# Mutating a nanobody against a PLP-dependent aminotransferase-family enzyme

The target is an aminotransferase class I/II-fold pyridoxal phosphate-dependent enzyme from Alphaproteobacteria, possibly just one domain of it. The binder is a 122-residue nanobody, numbered sequentially rather than by an antibody scheme.

Target: VVAGVRAALRHLKADGAPRRALAARAASIKAGMQRLRLPVLPSPSHILPVMIGDAATARAVTDALMDEHGVYIQPVNFPTVPRGTERLRVTPTPLHSDDDEDHLLQALAAVWADNADWRRFSAAALRTVEPA

Starting design: QVQLVETGGGLVQAGGSLRLSCAASGNISRINSMGWYRQAPGKQRELVAAITRRGRTDYADSVQGRFTISRDNAKNAVYLQMNSLTPEDTAVYFCNAEILRRGRGGSYEDYWGQGTQVTVSS

This is the structural model for those sequences.
């Protein structure tokens, strides 16, 4: 048991593949969100914030993603972020497959069209909102 | 495979009205928004009015209060009621739709009609 734990820890430290896989998955999901014209905020990390602008709407989108598509995306509302800048926090993992990504993007496209409309946010306004 | 067909353009006297219609047909999965753009000779194409799937509208300042956009989601159609027309409204009017293209998680892309001439005489 002790030997097995040490071997696993040495393997993780010597192998950068999970970090590279995470970065690649995050970039792929972000590109897909941009192709779907979702209002993705700038982020220095792998977390992909998607602007909604209203707490009730963020809750409705989160609920629809889960109830209709089996996808959980964390909402981030006041007081964690300022009022009017409520958003979803999409968190990729290195274990997500291409099929998981496709499912996520299709769910977002469907739910977003019915529940939120990013056209009320200009590109300039999106650039002035700091990531959470 | 996707076609946008505009109707309703023509010649009208200043102060008059026209109603433009546009219907999208073909292999259409989902339309996010539809709208109208116009282009006068020597000028850039500009937004006139747009309407989203949820019914939110956006109008150019120059047409606000005179033009009304509406949408029939069941028919994939958009309409522009143009009132109190002036010679400055003379342009080719283009229908636009943001339509989901399937594959690799999907992509919304713009599709355009052929344009319909609106001419407002003084």
């Amino acid at each position: 048991v002790v030997a097995g734990v040490r071997a696993a820890l040495r393997h993780l430290k010597a192998d950068g593949a999970p970090r590279r896989a995470l970065a690649a998955r995050a970039a792929s999901i972000k590109a897909g969100m941009q192709r779907l014209r979702l209002p993705v905020l700038p982020s220095p990390s792998h977390i992909l914030p998607v602007m909604i602008g209203d707490a009730a709407t963020a809750r409705a989108v989160t609920d629809a993603l889960m109830d209709e598509h089996g996808v959980y995306i964390q909402p981030v509302n006041f007081p964690t972020v300022p009022r009017g800048t409520e958003r979803l926090r999409v968190t990729p993992t290195p274990l997500h497959s291409d099929d998981d990504e496709d499912h996520l993007l299709q769910a977002l496209a469907a739910v977003w069209a019915d529940n939120a409309d990013w056209r009320r946010f200009s590109a300039a306004a999106l650039r002035t909102v700091e990531p959470a | 495979q996707v076609q946008l067909v505009e109707t309703g353009g023509g010649l009208v006297q200043a102060g008059g009205s026209l109603r433009l219609s546009c219907a999208a047909s073909g292999n259409i999965s989902r339309i996010n928004s539809m709208g109208w753009y116009r282009q006068a000779p020597g000028k850039q194409r500009e937004l006139v009015a747009a309407i989203t799937r949820r019914g939110r509208t956006d109008y150019a300042d120059s047409v606000q209060g005179r033009f009304t956009i509406s949408r029939d989601n069941a028919k994939n159609a958009v309409y522009l009621q143009m009132n109190s027309l002036t010679p400055e409204d003379t342009a080719v009017y283009f229908c636009n739709a943001e339509i989901l293209r399937r594959g690799r998680g999907g992509s919304y892309e713009d599709y355009w009609g052929q344009g319909t001439q609106v001419t407002v005489s003084s």

The nanobody initially sits with all three CDR loops on the target. CDR1 and CDR2 meet the stretch from Ala110 to Arg120, forming salt bridges to its Asp114. CDR3 lies along the target's Arg35, Leu36 and Arg37 and reaches its Asp102.

All structures and binding outcomes here are computed, not measured. Each candidate is built from and compared with the baseline, the best design so far.

## 1. Position 104

Relative to the baseline, p.Arg104Ser weakens the predicted association. This CDR3 arginine hydrogen-bonds to the target's Arg35 through its backbone, which serine could also do. Yet the candidate finds no reliable pose, so that contact does not explain the loss.

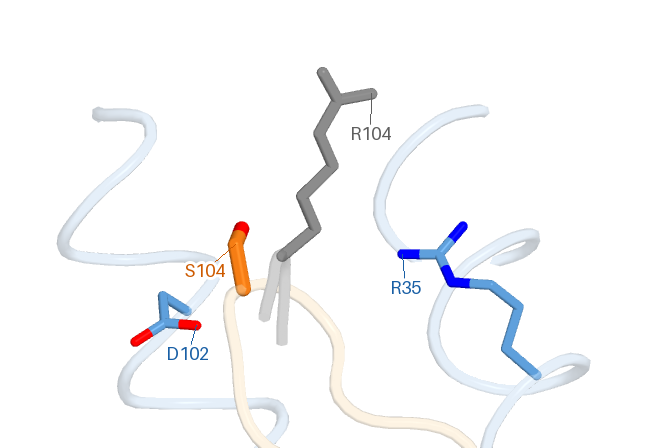
p.Arg104Ser laid onto the baseline pose, with the old side chain gray, the new one orange, and target residues Arg35 and Asp102 blue. These views use one predicted model apiece and draw its polar contacts as dashes; the text counts only contacts that most of the models share.

## 2. Position 107

With p.Ser107Ile, modelled binding suffers. The CDR3 serine rests against the target's Arg35, whereas isoleucine leaves the placement uncertain. A larger, wholly nonpolar side chain may fit poorly here.

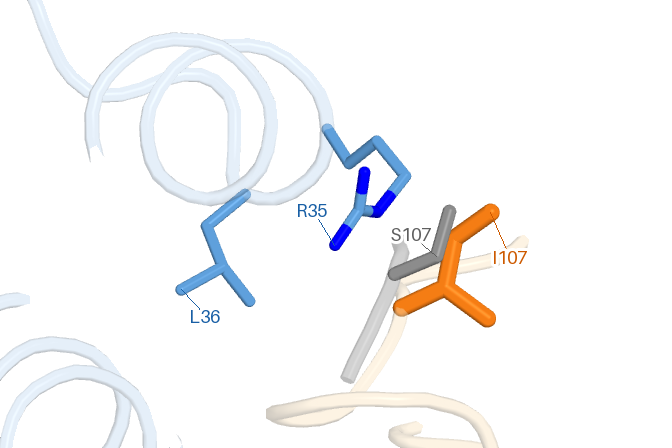
p.Ser107Ile beside target Arg35 and Leu36.

## 3. Position 108

Following p.Tyr108Ser, the target is expected to be bound less well. The CDR3 tyrosine packs against the target's Leu36 and forms a backbone-to-backbone hydrogen bond with its Arg35. Serine yields no dependable pose, plausibly because it offers leucine little hydrophobic surface.

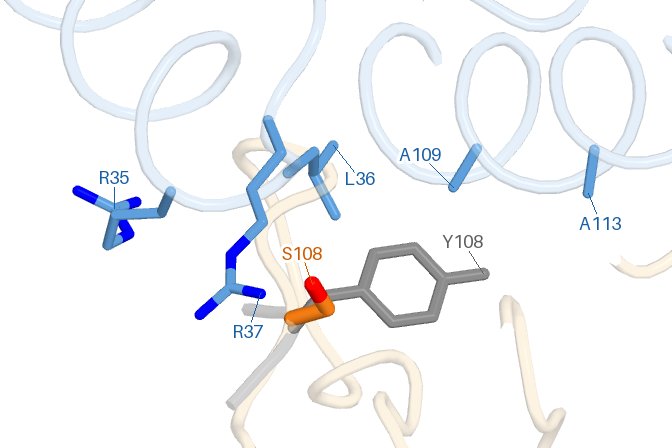
p.Tyr108Ser overlaid on the baseline pose near target Arg35, Leu36 and Arg37.

## 4. Positions 108 and 110

Next comes p.Tyr108Lys/p.Asp110Ser; binding drops, per the model, and the pose becomes uncertain. The pair removes both the ring on the target's Leu36 and CDR3's Asp110 salt bridge to the target's Arg37. Lysine also brings positive charge toward arginines, but the mutations' effects cannot be separated.

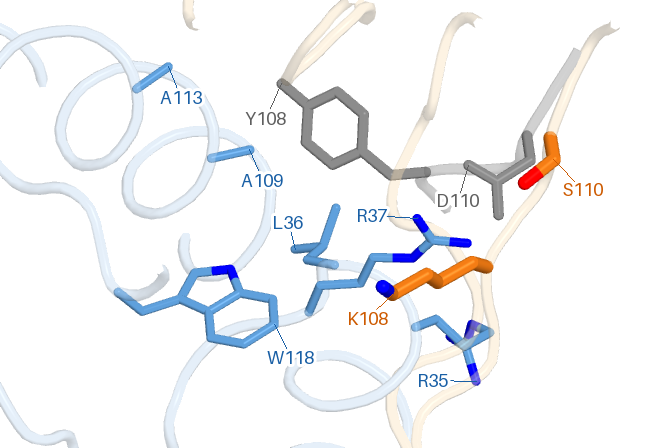
p.Tyr108Lys/p.Asp110Ser overlaid on the baseline pose near target Arg35, Leu36 and Arg37.

## 5. Positions 33 and 108

Predicted affinity following p.Ser33Ile/p.Tyr108Leu turns out higher. In CDR1, position 33 trades a hydrogen bond to the target's Arg119 for a glancing contact with its Ala113. Leu108 loses the backbone bond but packs against the target's Leu36 and Arg37, probably preserving useful hydrophobic contact.

The pose shifts: the binder's Arg54 gains a salt bridge to the target's Glu68, while its Arg53 loses one to the target's Asp114. Neither mutation can be credited alone, and both enter the baseline.

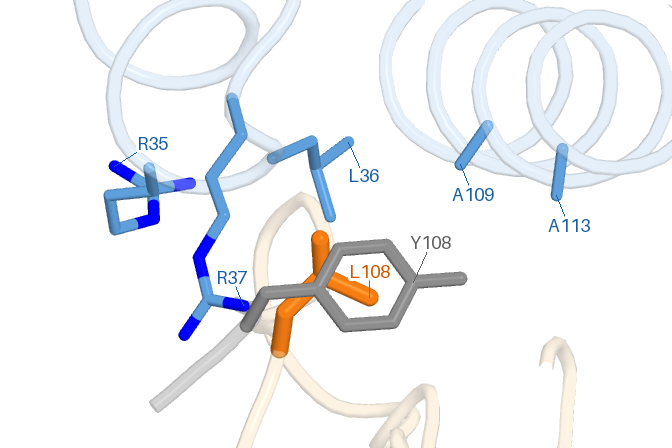
p.Tyr108Leu among target Arg35, Leu36, Arg37, Ala109 and Ala113.

## 6. Positions 52 and 110

Relative to the baseline, p.Thr52Val/p.Asp110Arg leaves the predicted association about the same, though in a different pose. CDR2's position 52 moves from the target's Ala113 to its Thr128 and Val129. Position 110 exchanges the Arg37 salt bridge for a hydrogen bond to the target's Thr80 backbone. The new contacts may simply offset the old, and the baseline stands.

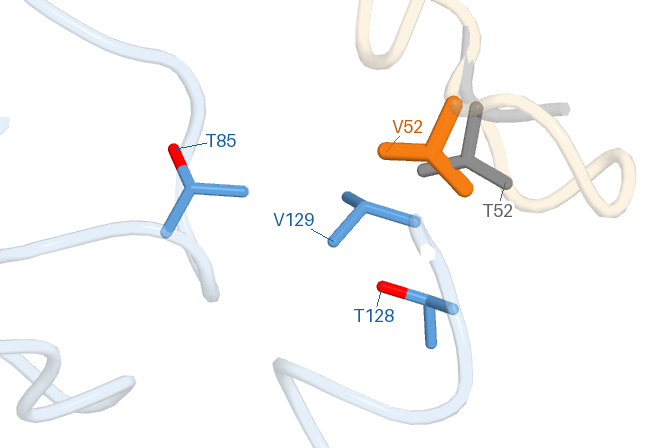
p.Thr52Val near target Thr85, Thr128 and Val129, with the old binder laid onto the new pose.

## 7. Position 56

With p.Arg56Lys, modelled binding is essentially unaffected. The CDR2 arginine hydrogen-bonds to the target backbone at Asp114 and Asn115; lysine does so at Asn115 and Ala116. Either long, positive donor seems adequate, and arginine stays.

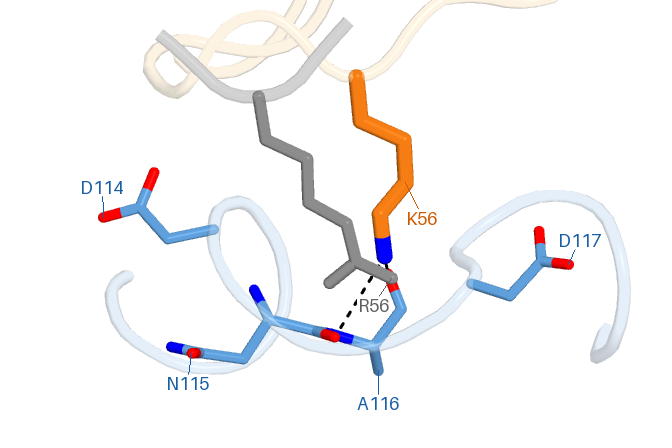
p.Arg56Lys beside target Asp114, Asn115 and Ala116.

## 8. Positions 108 and 110

Following p.Leu108Ser/p.Asp110Tyr, the target is expected to be bound far less well. The packing against the target's Leu36 and Arg37 and the salt bridge to Arg37 give way to an unresolved pose. This agrees with the earlier serine result at 108, though tyrosine may contribute.

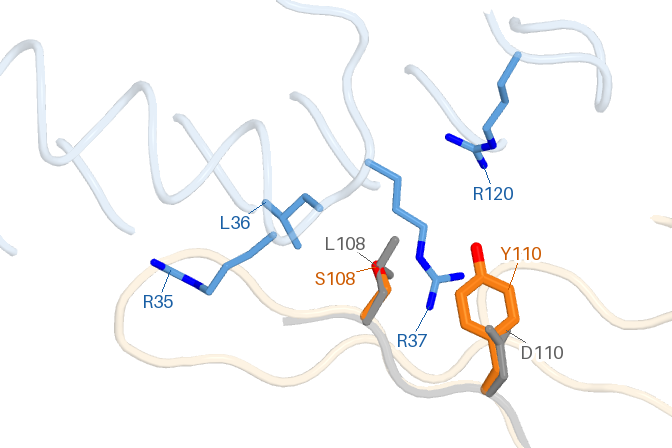
p.Leu108Ser/p.Asp110Tyr overlaid on the baseline pose near target Leu36, Arg37 and Arg120.

## 9. Position 98

Next comes p.Glu98Trp; binding drops sharply, per the model. This CDR3 glutamate forms a salt bridge with the target's Arg37. Tryptophan removes the charge and adds bulk, and either could explain why no convincing pose emerges.

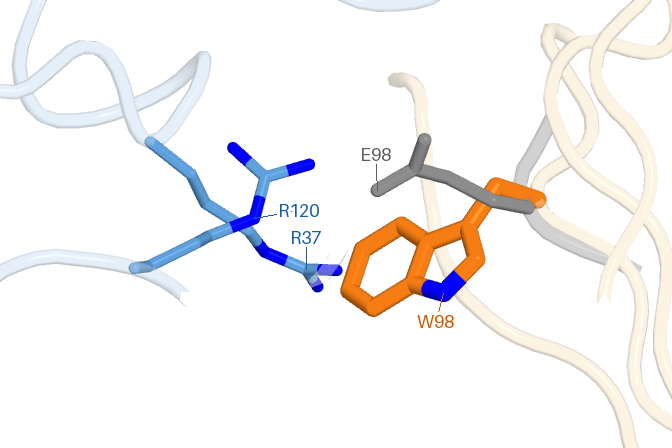
p.Glu98Trp overlaid on the baseline pose near target Arg37 and Arg120.

## 10. Position 58

Predicted affinity following p.Asp58Gln turns out roughly unchanged. The CDR2 aspartate lies near the target's similarly charged Asp117, while neutral glutamine packs against the target's Trp118 and Arg119. Removing the apparent repulsion brings no clear benefit, so aspartate remains.

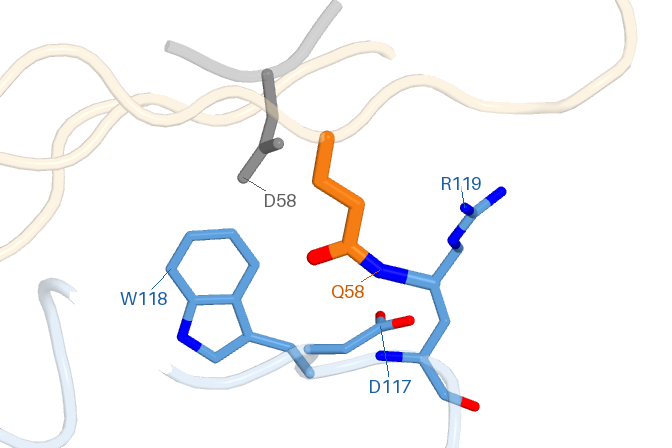
p.Asp58Gln beside target Asp117, Trp118 and Arg119.

## 11. Positions 98 and 108

Relative to the baseline, p.Glu98Ile/p.Leu108Phe greatly weakens the predicted association, leaving no trustworthy pose. Isoleucine cannot form the salt bridge to the target's Arg37, and phenylalanine replaces the leucine on its Leu36. Since mutating 98 alone was already costly, this says little about phenylalanine.

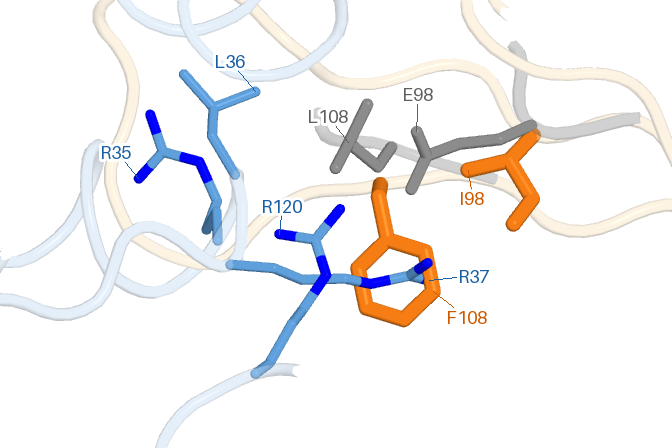
p.Glu98Ile/p.Leu108Phe overlaid on the baseline pose near target Leu36, Arg37 and Arg120.

## 12. Positions 98 and 108

With p.Glu98Gln/p.Leu108Glu, modelled binding suffers badly, and the placement is again uncertain. Glutamine keeps glutamate's shape without its charge, hinting that the salt bridge to the target's Arg37 matters. However, putting an acid against the target's Leu36 could also be responsible.

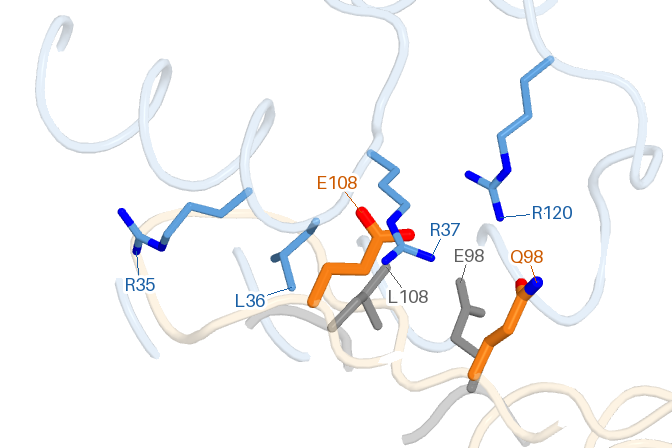
p.Glu98Gln/p.Leu108Glu overlaid on the baseline pose near target Leu36, Arg37 and Arg120.

## 13. Position 106

Following p.Gly106Pro, the target is expected to be bound far better. Proline keeps glycine's backbone hydrogen bond to the target's Arg35 and adds packing against its Asp102, Leu105 and Gln106. The ring probably both fills space and stiffens CDR3.

Nearby, the binder's Arg102 and Gly103 engage the target's Gln106, while its Arg104 gains a salt bridge to the target's Asp99 and moves clear of the target's Arg25. This candidate becomes the baseline.

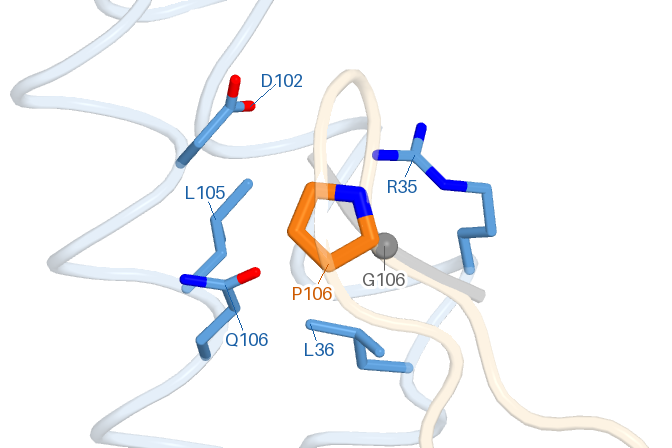
p.Gly106Pro among target Arg35, Asp102, Leu105 and Gln106.

## 14. Positions 54 and 110

Next comes p.Arg54Lys/p.Asp110Gln; binding rises, per the model. In CDR2, lysine retains the salt bridge to the target's Glu68 and still packs against its Asp114, though without that second bridge. Gln110 gives up the target's Arg37 and rests on its Ala125.

The pose shifts, bringing the binder's Tyr37, Thr52 and Leu100 against the target's Leu126, Trp118 and Gln106, respectively. This added packing may outweigh the lost salt bridges, which include Arg104's to the target's Asp99. Both mutations carry forward, their separate contributions unknown.

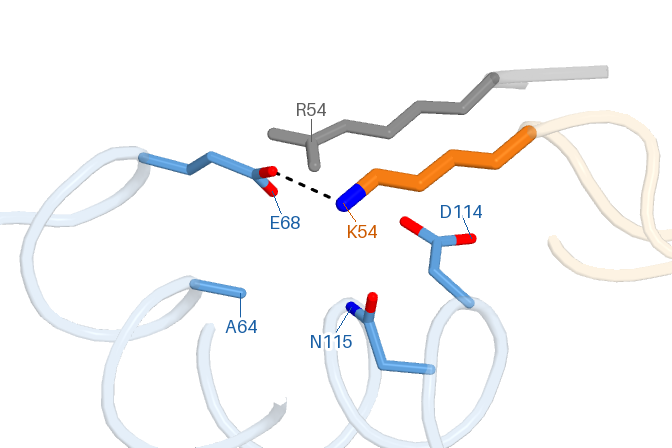
p.Arg54Lys near target Glu68, Asp114 and Asn115.

## 15. Positions 58 and 107

Predicted affinity following p.Asp58Trp/p.Ser107Thr turns out about unchanged. Asp58 now packs against the target's Trp118 and forms a salt bridge with its Arg119, whereas tryptophan makes no steady contact. Threonine, small and polar like serine, stays against the target's Arg35. Packing on the target's Ala125 and Leu126 also disappears, so the contacts do not explain the tie. The baseline is kept.

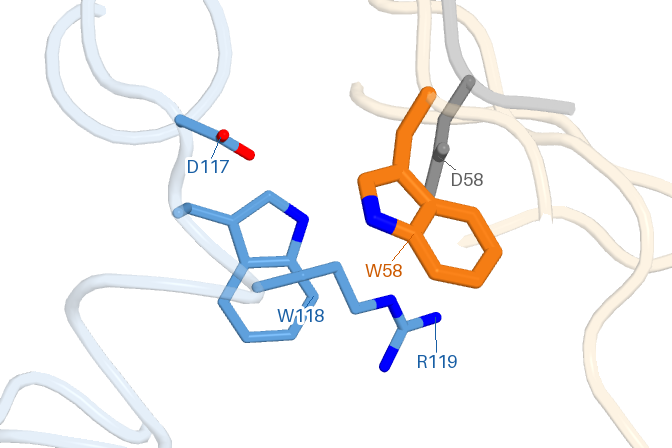
p.Asp58Trp near target Asp117, Trp118 and Arg119.

## 16. Positions 54 and 104

Relative to the baseline, p.Lys54Thr/p.Arg104Asn greatly weakens the predicted association. Lys54 pairs with the target's Glu68, and Arg104 with its Asp98 and Asp102, despite lying near its Arg25 again. The shorter, neutral replacements give no credible pose. Losing these charge pairs is a likely cause, although their shares are unknown.

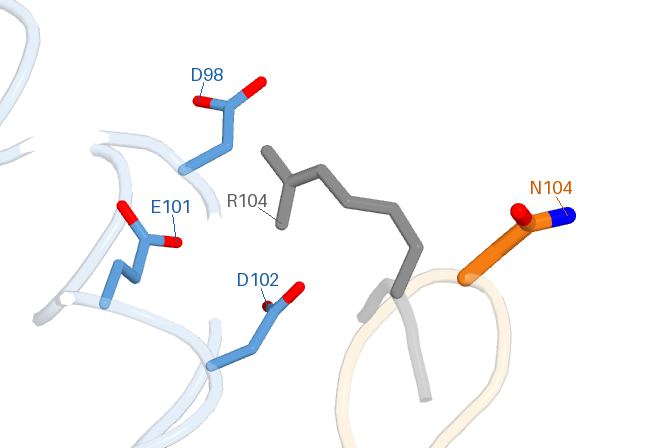
p.Lys54Thr/p.Arg104Asn overlaid on the baseline pose near target Asp98, Glu101 and Asp102.

## What the predictions favor

The best design is candidate 14, carrying p.Ser33Ile/p.Arg54Lys/p.Gly106Pro/p.Tyr108Leu/p.Asp110Gln. It has a confidently modelled interface and is predicted to bind far better than the starting design.

Final design: QVQLVETGGGLVQAGGSLRLSCAASGNISRINIMGWYRQAPGKQRELVAAITRKGRTDYADSVQGRFTISRDNAKNAVYLQMNSLTPEDTAVYFCNAEILRRGRGPSLEQYWGQGTQVTVSS

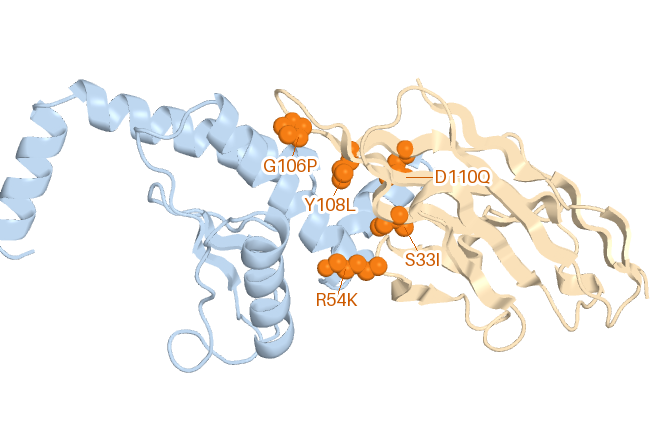
The final complex, with the target pale blue, the binder pale orange, and side chains that differ from the start as orange spheres.

The predictions favor positive binder side chains facing the target's acids: Arg30 at Asp114, Lys54 at Glu68, and Arg104 at Asp98 and Asp102. In CDR3, they favor proline at 106, the clearest single gain, followed by a small polar residue at 107 against the target's Arg35 and a hydrophobic one at 108 against its Leu36. The binder's Ile33 and Thr52 cover the target's Trp118, while framework Tyr37 and Trp112 meet its Leu126 and Val129, though these contacts are not tested individually.

Binder positions 56 and 58 appear tolerant, and 110 need not be acidic. Glu98 is worth keeping: every candidate replacing it fares far worse, although it has no evident target contact in the final pose. The predictions argue against isoleucine at 107, small polar or charged residues at 108, and neutralizing 104, alone or together with 54.